Q: A glycine, with no side chain at all, sits in the middle of a helix at this site. Which protein is it in, and what is the binder?

A: The target is a NifB/NifX family molybdenum-iron cluster-binding protein from Butyrivibrio, possibly a single domain of it, and the binder is a nanobody. No design here has been made or assayed; all structures and effects on binding are predictions.

Q: Here is the target sequence: MAEAVKAAIAFDNFDKPFVRFGKMDHVRVYEIEPDEIIEKELLDIPDASLFKTTEGNGCPGKNEPFLNEVAALLTGCKFLIVGETGGQPGRVLLRYGINVLEQQGEVAEVLGRLQAYLEKSK

And the starting nanobody: QVQLQESGGGLVQPGGSLRLSCAASGFILSIVLMRWYRQAPGEEREFVAFIEVSNGSTNYADSVKGRFTISRDNGKNTLYLQMNSLKPEDTAVYFCVALLRDLRLSWGQGTQVTVSS

This is the structural model for those sequences.
């Protein structure tokens, strides 16, 4: 049997999906199987300002200690889906086996596309 | 609640064609994506094709690409699968599936396609 694939979607503090990486307030994690998609959990993202960095502009996407914390929080997820990201989040999270994807649209449309892609890639 | 009803299955010779239909009724405005799956005896259910409702984008399993075409009639809320150049390995029960905005899946009962000489 194929294992379920977990995908996290980034939301802002108004619960709007597919926000920029640096604006994410929480993620919702979905398990994706061939014949169902189930929301499994909501994980709050800590404020990046709690993580010290020498990067000069305070951008969460350039704060590597913060990025490592996000990756740890998303243990077991194969995907993190945001509306937009800089390059560093993708590189850091990939070291933890997490693929950062840029998507837009409704949650069901995006998860449905991902579900079909996973089926096609088998 | 959405109900799906497939039709158009049957017996066909290798190289032949069939067109499957799937009529959707009920709360159809909640449908965001429609798909065809198939299941042969003793095998796991397998993805065939999908179409997105909002923009008409399509995608196909590699095994059917170039031979099968998924389409919709927006006015009738009917999903189609045109199957050309059929092979014995296309023999299966074909299911129509709708993904709803609340992430529920609605399934049809299936229609049998048999490709045999």
């Amino acid at each position: 049997m194929a294992e379920a694939v977990k995908a996290a979607i980034a939301f802002d503090n108004f619960d709007k999906p597919f926000v920029r990486f640096g604006k994410m307030d929480h993620v919702r994690v979905y398990e994706i199987e061939p014949d169902e998609i189930i929301e499994k959990e909501l994980l709050d993202i800590p404020d990046a300002s709690l993580f010290k960095t020498t990067e000069g502009n305070g951008c969460p996407g350039k704060n590597e200690p913060f990025l490592n914390e996000v990756a740890a929080l998303l243990t077991g997820c194969k995907f993190l889906i945001v509306g937009e990201t800089g390059g560093q989040p993708g590189r850091v999270l990939l070291r933890y086996g997490i693929n950062v994807l840029e998507q837009q649209g409704e949650v069901a449309e995006v998860l449905g596309r991902l579900q079909a892609y996973l089926e096609k890639s088998k | 609640q959405v109900q799906l009803q497939e039709s158009g299955g049957g017996l066909v010779q290798p190289g032949g064609s069939l067109r499957l239909s799937c009529a959707a009724s009920g709360f159809i405005l909640s449908i965001v994506l429609m798909r065809w799956y198939r299941q042969a005896p003793g095998e796991e259910r397998e993805f065939v094709a999908f179409i997105e409702v909002s923009n008409g984008s399509t995608n196909y399993a590699d095994s059917v690409k170039g031979r099968f075409t998924i389409s919709r009639d927006n006015g009738k809320n009917t999903l189609y699968l045109q199957m050309n150049s059929l092979k014995p390995e296309d023999t299966a029960v074909y299911f129509c599936v709708a993904l709803l905005r609340d992430l529920r899946l609605s399934w049809g009962q299936g229609t049998q396609v048999t490709v045999s000489s």

Numbering runs sequentially along each chain, not by an antibody scheme. How is the site laid out?

A: The glycine is the target's G112, in a helical stretch running from A108 to K120. Nearby are its strand residues Y30, E36 and I37 and loop residues D35 and E106. Each round mutates the working design, the best nanobody so far, and is compared with it.

Q: The first round brings I28T/L100R/L105F. What happens?

A: Computed binding goes up, and this becomes the working design. In CDR3, L105 meets only the target's D35, whereas the broader phenylalanine ring also covers E36 and I37. That makes it the likeliest contributor, though it is not tried alone. Position 28 in CDR1 stays off the target, and position 100 in CDR3 only grazes its A108.

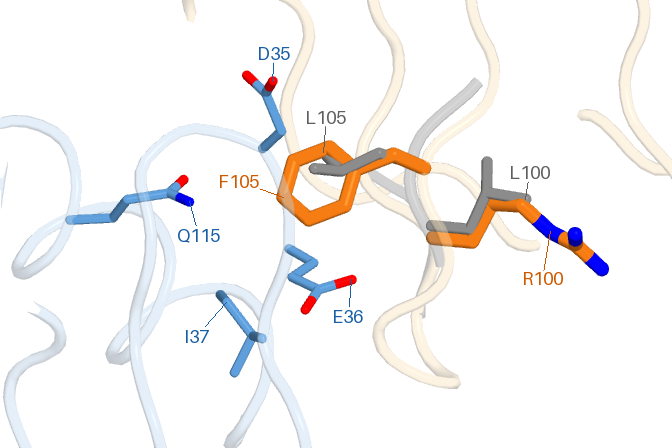
L105F and L100R with target D35, E36, I37 and Q115; old side chains are gray, new ones orange and target residues blue. These views use one predicted model apiece and draw its polar contacts as dashes; the text follows the consensus of the predictions, so the two can differ.

Q: What about reversing one of those, with R100L?

A: Computed binding is essentially unchanged, so R100 stays. Either side chain just brushes the target's A108, which suggests that the previous gain comes from the other mutations.

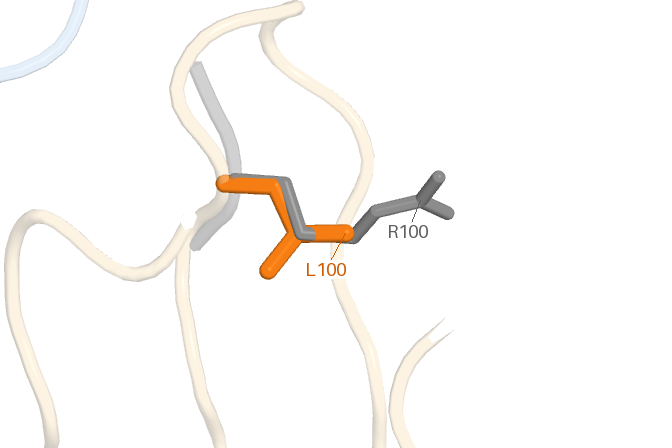
R100L, with no target residue near enough to be drawn.

Q: And R100K/R101Y, both in CDR3?

A: The pair is predicted to impair binding severely. R101 forms a salt bridge with the target's E106; tyrosine can lie against that glutamate but has no positive charge to offer it. Since lysine keeps the charge and slight contact at position 100, the lost bridge is the probable cause.

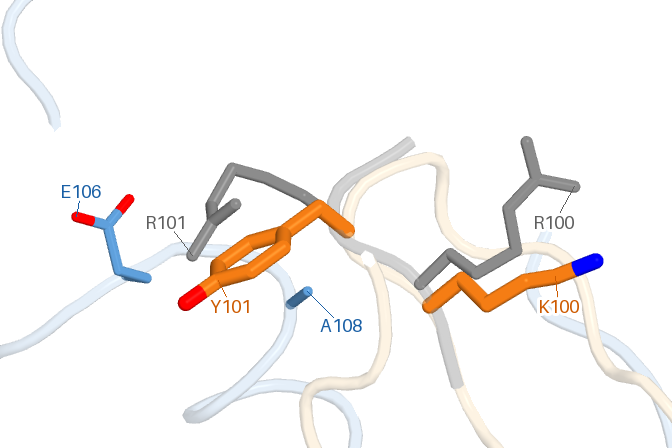
R101Y and R100K beside target E106 and A108.

Q: How does L33M in CDR1 fare?

A: It is expected to enhance affinity and is carried forward. Leucine rests on the target's G112, while the longer, unbranched methionine reaches R113 too. A glycine leaves the helix surface open, and a flexible nonpolar chain plausibly fits it well. Elsewhere, the binder's N59 and the backbone of its Y60 gain hydrogen bonds to target K120.

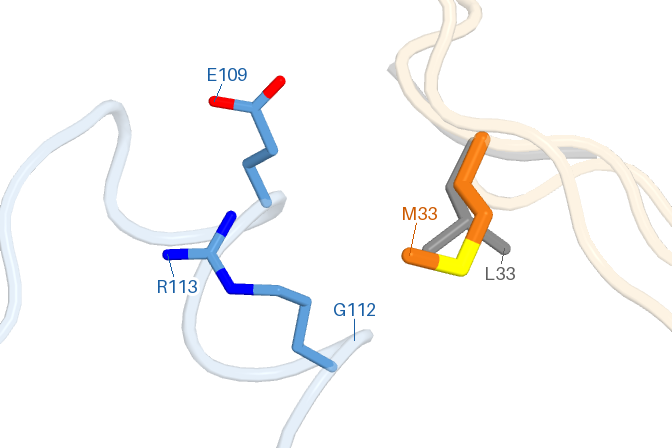
L33M against target E109, G112 and R113.

Q: Does N55S in CDR2 make a difference?

A: Computed binding holds about level, and N55 is retained. Neither small polar residue keeps in touch with the target.

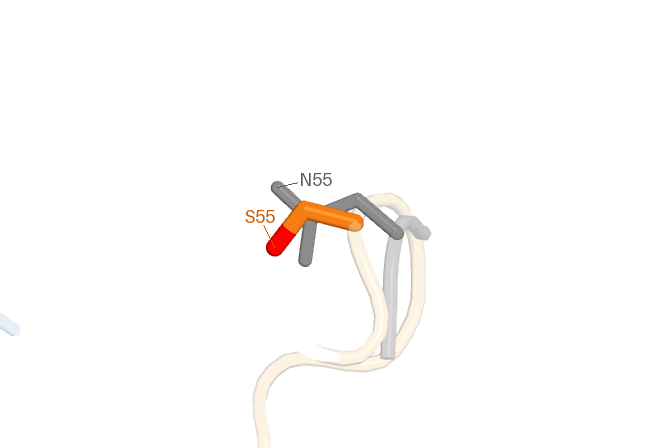
N55S, with no target residue within drawing range.

Q: What comes of E52L/R104K?

A: This is predicted to improve binding, and both join the working design. In CDR2, E52 has a salt bridge with the target's R113 but also sits near the like charge of its E109. Leucine gives up the bridge, removes the repulsion and lies along both side chains, whose stems are nonpolar. The binder's F50 now reaches R113 as well. Position 104 in CDR3 has no lasting contact, so position 52 probably explains the gain.

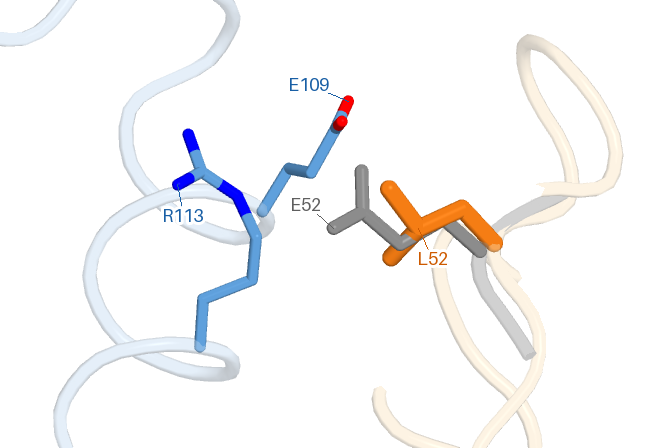
E52L with target E109 and R113.

Q: Next is L52M/L103Y.

A: Computed binding goes down sharply. L103 in CDR3 nestles in a hydrophobic patch formed by the target's Y30, I37, A108 and L111. Tyrosine picks up V107 but loses L111, perhaps because it is too large or polar to sit the same way. Methionine keeps leucine's partners at position 52, although the binder's F50 slips off target R113. This round alone cannot divide the blame.

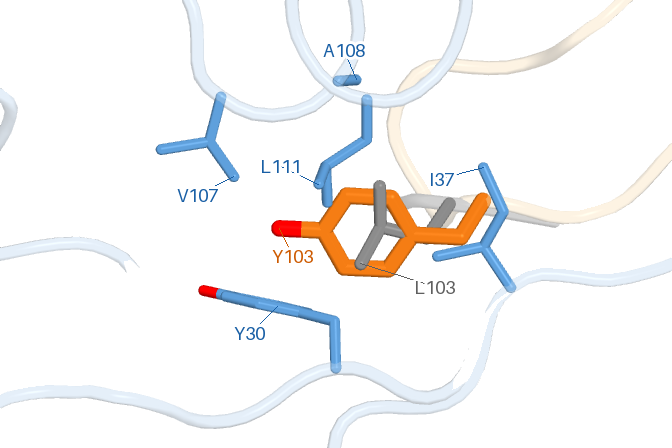
L103Y among target Y30, I37, V107, A108 and L111.

Q: What does M33L/F105A do?

A: It is expected to reduce affinity greatly. Leucine at position 33, already the weaker choice in prediction, gives up the target's R113. Alanine at 105 hardly reaches D35, where phenylalanine in the working design spans target D35, E36, I37 and Q115. The binder's R35 also loses its hydrogen bond to the G112 backbone. Both mutations shrink the contact surface, and both probably cost something.

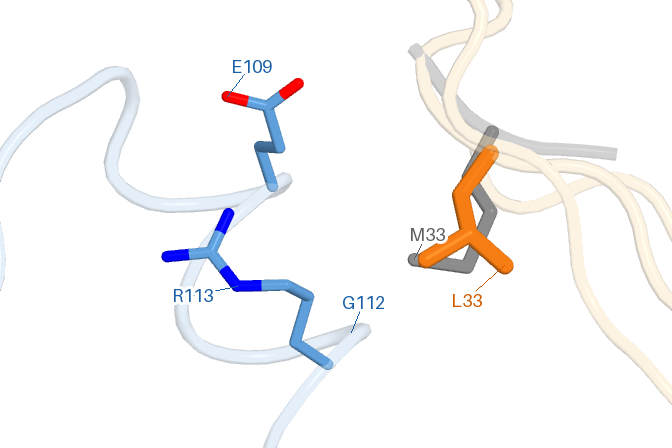
M33L near target E109, G112 and R113.

Q: And F50T/L99R?

A: Computed binding falls steeply, and the variant cannot be placed reliably on the target, so its contacts are unknown. In the working design, F50 in CDR2 covers the target's R113 and A116, and L99 in CDR3 lightly touches A108 and G112. Removing the ring could leave a gap, and arginine could push a charge against a nonpolar part of the helix.

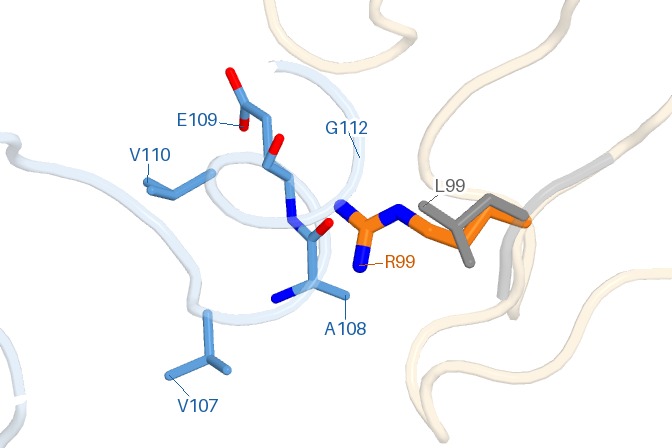
L99R, with the variant laid onto the earlier design's pose, near target V107, A108, E109, V110 and G112.

Q: How about L52W/N59D in CDR2?

A: Together they are predicted to impair binding. Locally both look attractive: tryptophan adds the target's G112 to E109 and R113, and aspartate turns a hydrogen bond with target K120 into a salt bridge. But the binder's M33 loses G112 and R113, and its R35 loses the bond to the G112 backbone. The bulky ring seems to take space that its neighbors use better.

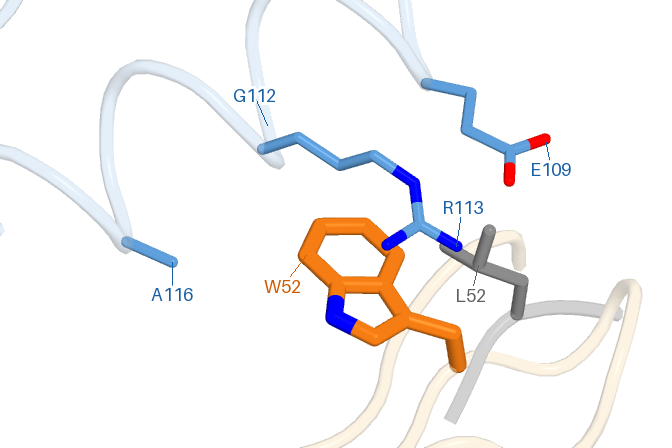
L52W with target E109, G112, R113 and A116.

Q: What is the outcome for F50I/R101N?

A: A large drop in computed binding. Isoleucine only skims the target's G112 and A116, without the ring's contact with R113. The short, neutral asparagine forfeits the salt bridge to target E106. Either loss could matter, and this is another setback involving removal of R101.

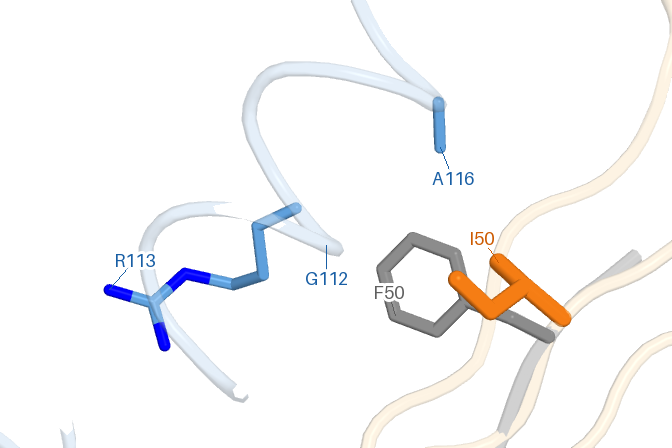
F50I beside target G112, R113 and A116.

Q: What if L103Y is made alone?

A: It is expected to reduce affinity, though less than when paired with L52M. Tyrosine again trades the target's L111 for V107. The patch evidently suits leucine better, and the milder decline suggests that L52M carries a cost of its own.

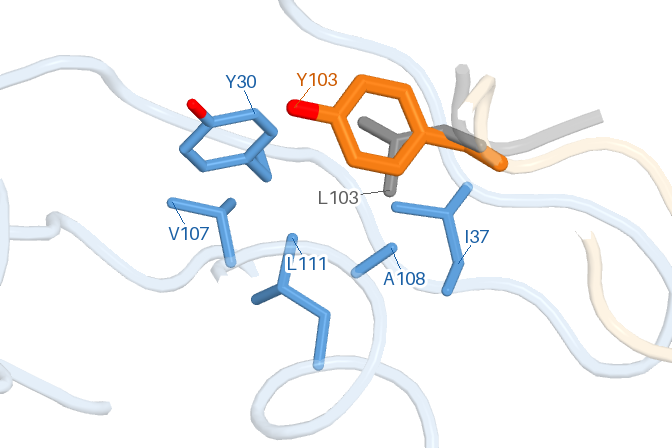
L103Y with target Y30, I37, V107, A108 and L111.

Q: Now V32Y/R35Y, both in CDR1?

A: Computed binding goes down heavily. V32 touches the target's A108, and tyrosine spreads onto E106 and E109 too. At position 35, tyrosine keeps arginine's hydrogen bond to the target's G112 backbone but loses the one to Q115, which the binder's Y37 takes up. Meanwhile the binder's L52 comes away from E109 and R113, so the new rings may shift the fit along the helix.

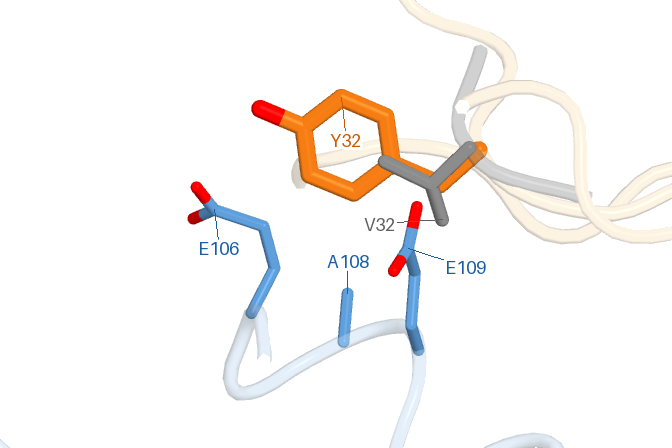
V32Y with target E106, A108 and E109.

Q: What follows from M33I/L103F?

A: These are predicted to impair binding badly. Isoleucine keeps the target's G112 but exchanges R113 for E109. Phenylalanine retains all of leucine's partners and adds target V107, so the contacts offer little explanation there. Branching at position 33 or crowding at 103 may be responsible.

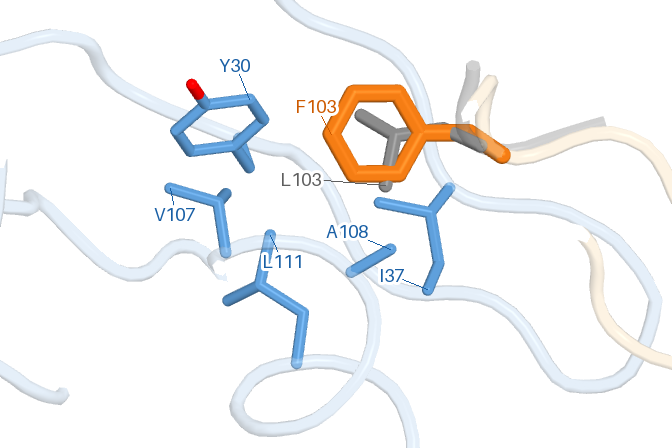
L103F among target Y30, I37, V107, A108 and L111.

Q: And M33W/R35S/L52H?

A: The combination is expected to reduce affinity substantially. Tryptophan keeps the target's G112 and R113 and hydrogen-bonds to the E109 backbone. Histidine also bonds to E109 but leaves R113. Serine is too short to replace the bonds from R35 to target G112 and Q115, and the binder's S54 loses its bond to E109. The new polar contacts apparently cannot repay these losses.

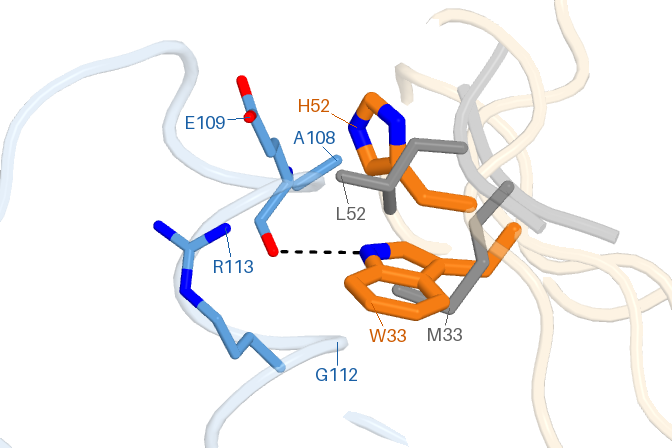
M33W and L52H with target A108, E109, G112 and R113.

Q: What about L99I/R100V in CDR3?

A: Computed binding goes down. Both positions remain in only faint contact with the target, isoleucine adding a light touch on its Q115, so the contacts don't account for this. Adjacent side chains that branch close to the backbone might change the loop's shape.

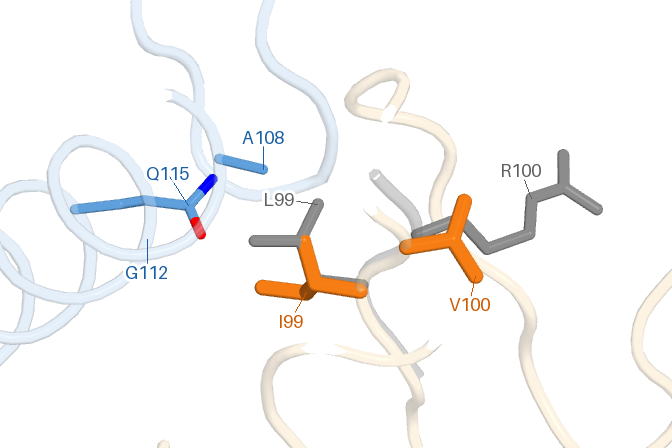
L99I and R100V near target A108, G112 and Q115.

Q: How does L52Y/F105Y turn out?

A: It is predicted to impair binding drastically, and no trustworthy arrangement of the complex emerges. Tyrosine may be too bulky where L52 lies along the target's E109 and R113. The added hydroxyl at 105 may also fit poorly by target D35 to I37. Without a structure, both are conjectures.

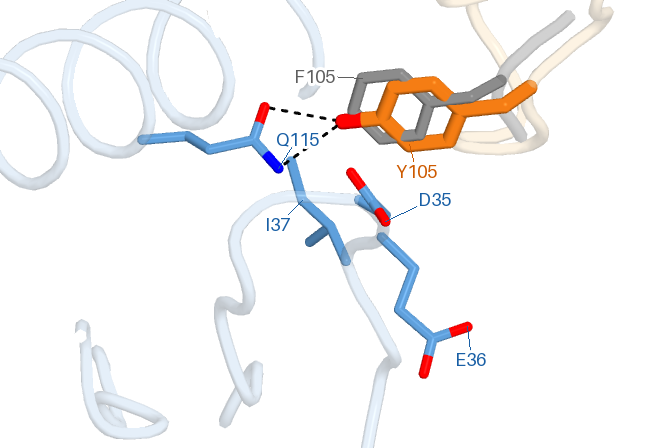
F105Y with target D35, E36, I37 and Q115.

Q: And F50Y/S57G in CDR2?

A: Computed binding goes up, and the working design takes both. Tyrosine keeps phenylalanine's contacts with the target's R113 and A116, while position 57 stays clear of the target, so the contacts leave the gain unexplained. The hydroxyl might suit the polar surroundings of R113, or glycine might relax the loop.

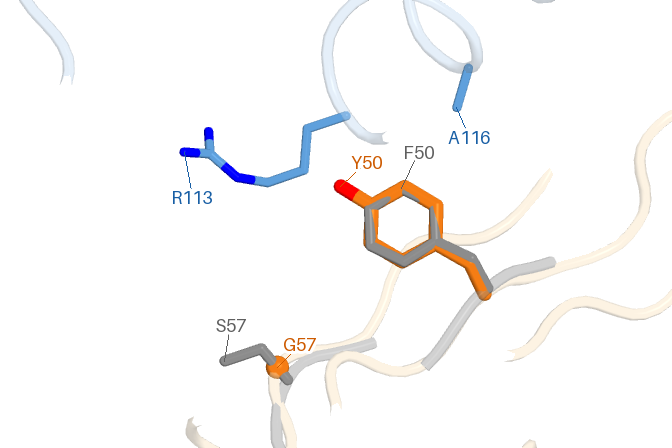
F50Y and S57G with target R113 and A116.

Q: What does S54P/R100P/L103S give?

A: Computed binding plunges, and the variant's position on the target is too uncertain to read contacts. Proline lacks the hydroxyl of S54, which in the working design hydrogen-bonds to the target's E109. Serine is too small and polar to replace L103 in the hydrophobic patch. The prolines could also distort CDR2 and CDR3.

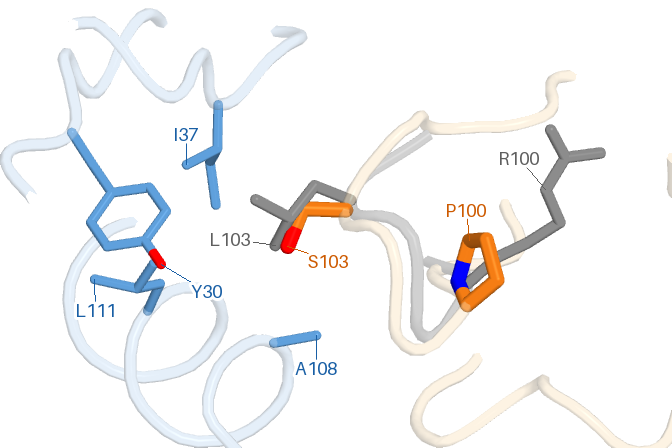
L103S and R100P with target Y30, I37, A108 and L111.

Q: Which design is best overall?

A: The one carrying I28T/L33M/F50Y/E52L/S57G/L100R/R104K/L105F. It is predicted to bind far better than the starting nanobody, and its interface is modelled with confidence.

Its sequence is: QVQLQESGGGLVQPGGSLRLSCAASGFTLSIVMMRWYRQAPGEEREFVAYILVSNGGTNYADSVKGRFTISRDNGKNTLYLQMNSLKPEDTAVYFCVALRRDLKFSWGQGTQVTVSS

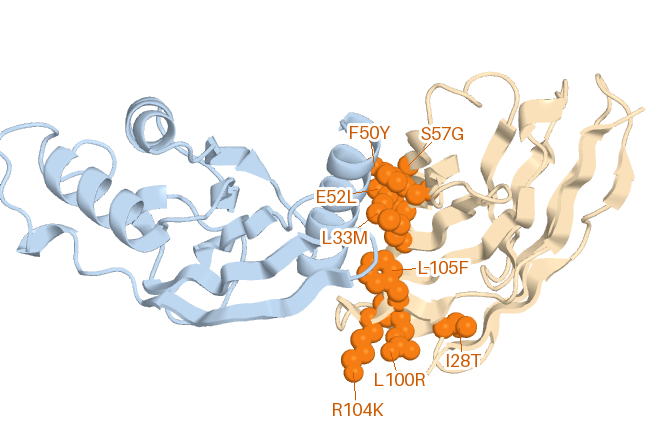
The final complex, with the target pale blue, the binder pale orange and side chains that differ from the start as orange spheres.

Q: What does this target want from a binder?

A: The predictions favor close, mostly nonpolar cover for its helix: a flexible methionine at binder position 33 over target G112 and R113, leucine at 52 along E109 and R113, and an aromatic ring at 50 over R113 and A116. From CDR3, they favor leucine at 103 in the patch of target Y30, I37, A108 and L111, and phenylalanine at 105 across D35 to I37.

Polar contacts frame that surface. The binder's R101 pairs with target E106 and its framework R45 with D35, while its R35 hydrogen-bonds to G112 and Q115, S54 to E109, and N59 to K120. Conservative or simple swaps such as N55S and R100L change little.

The predictions argue against an acid at 52 beside target E109, rings at 52 or 103, small or aliphatic replacements for the rings at 50 and 105, and giving up R35 or R101. Most of these are inferred from combined mutations; the cases for methionine over leucine at 33 and leucine over tyrosine at 103 rest on single changes. A larger side chain that touches more of the target is often disfavored, especially when it displaces a neighbor.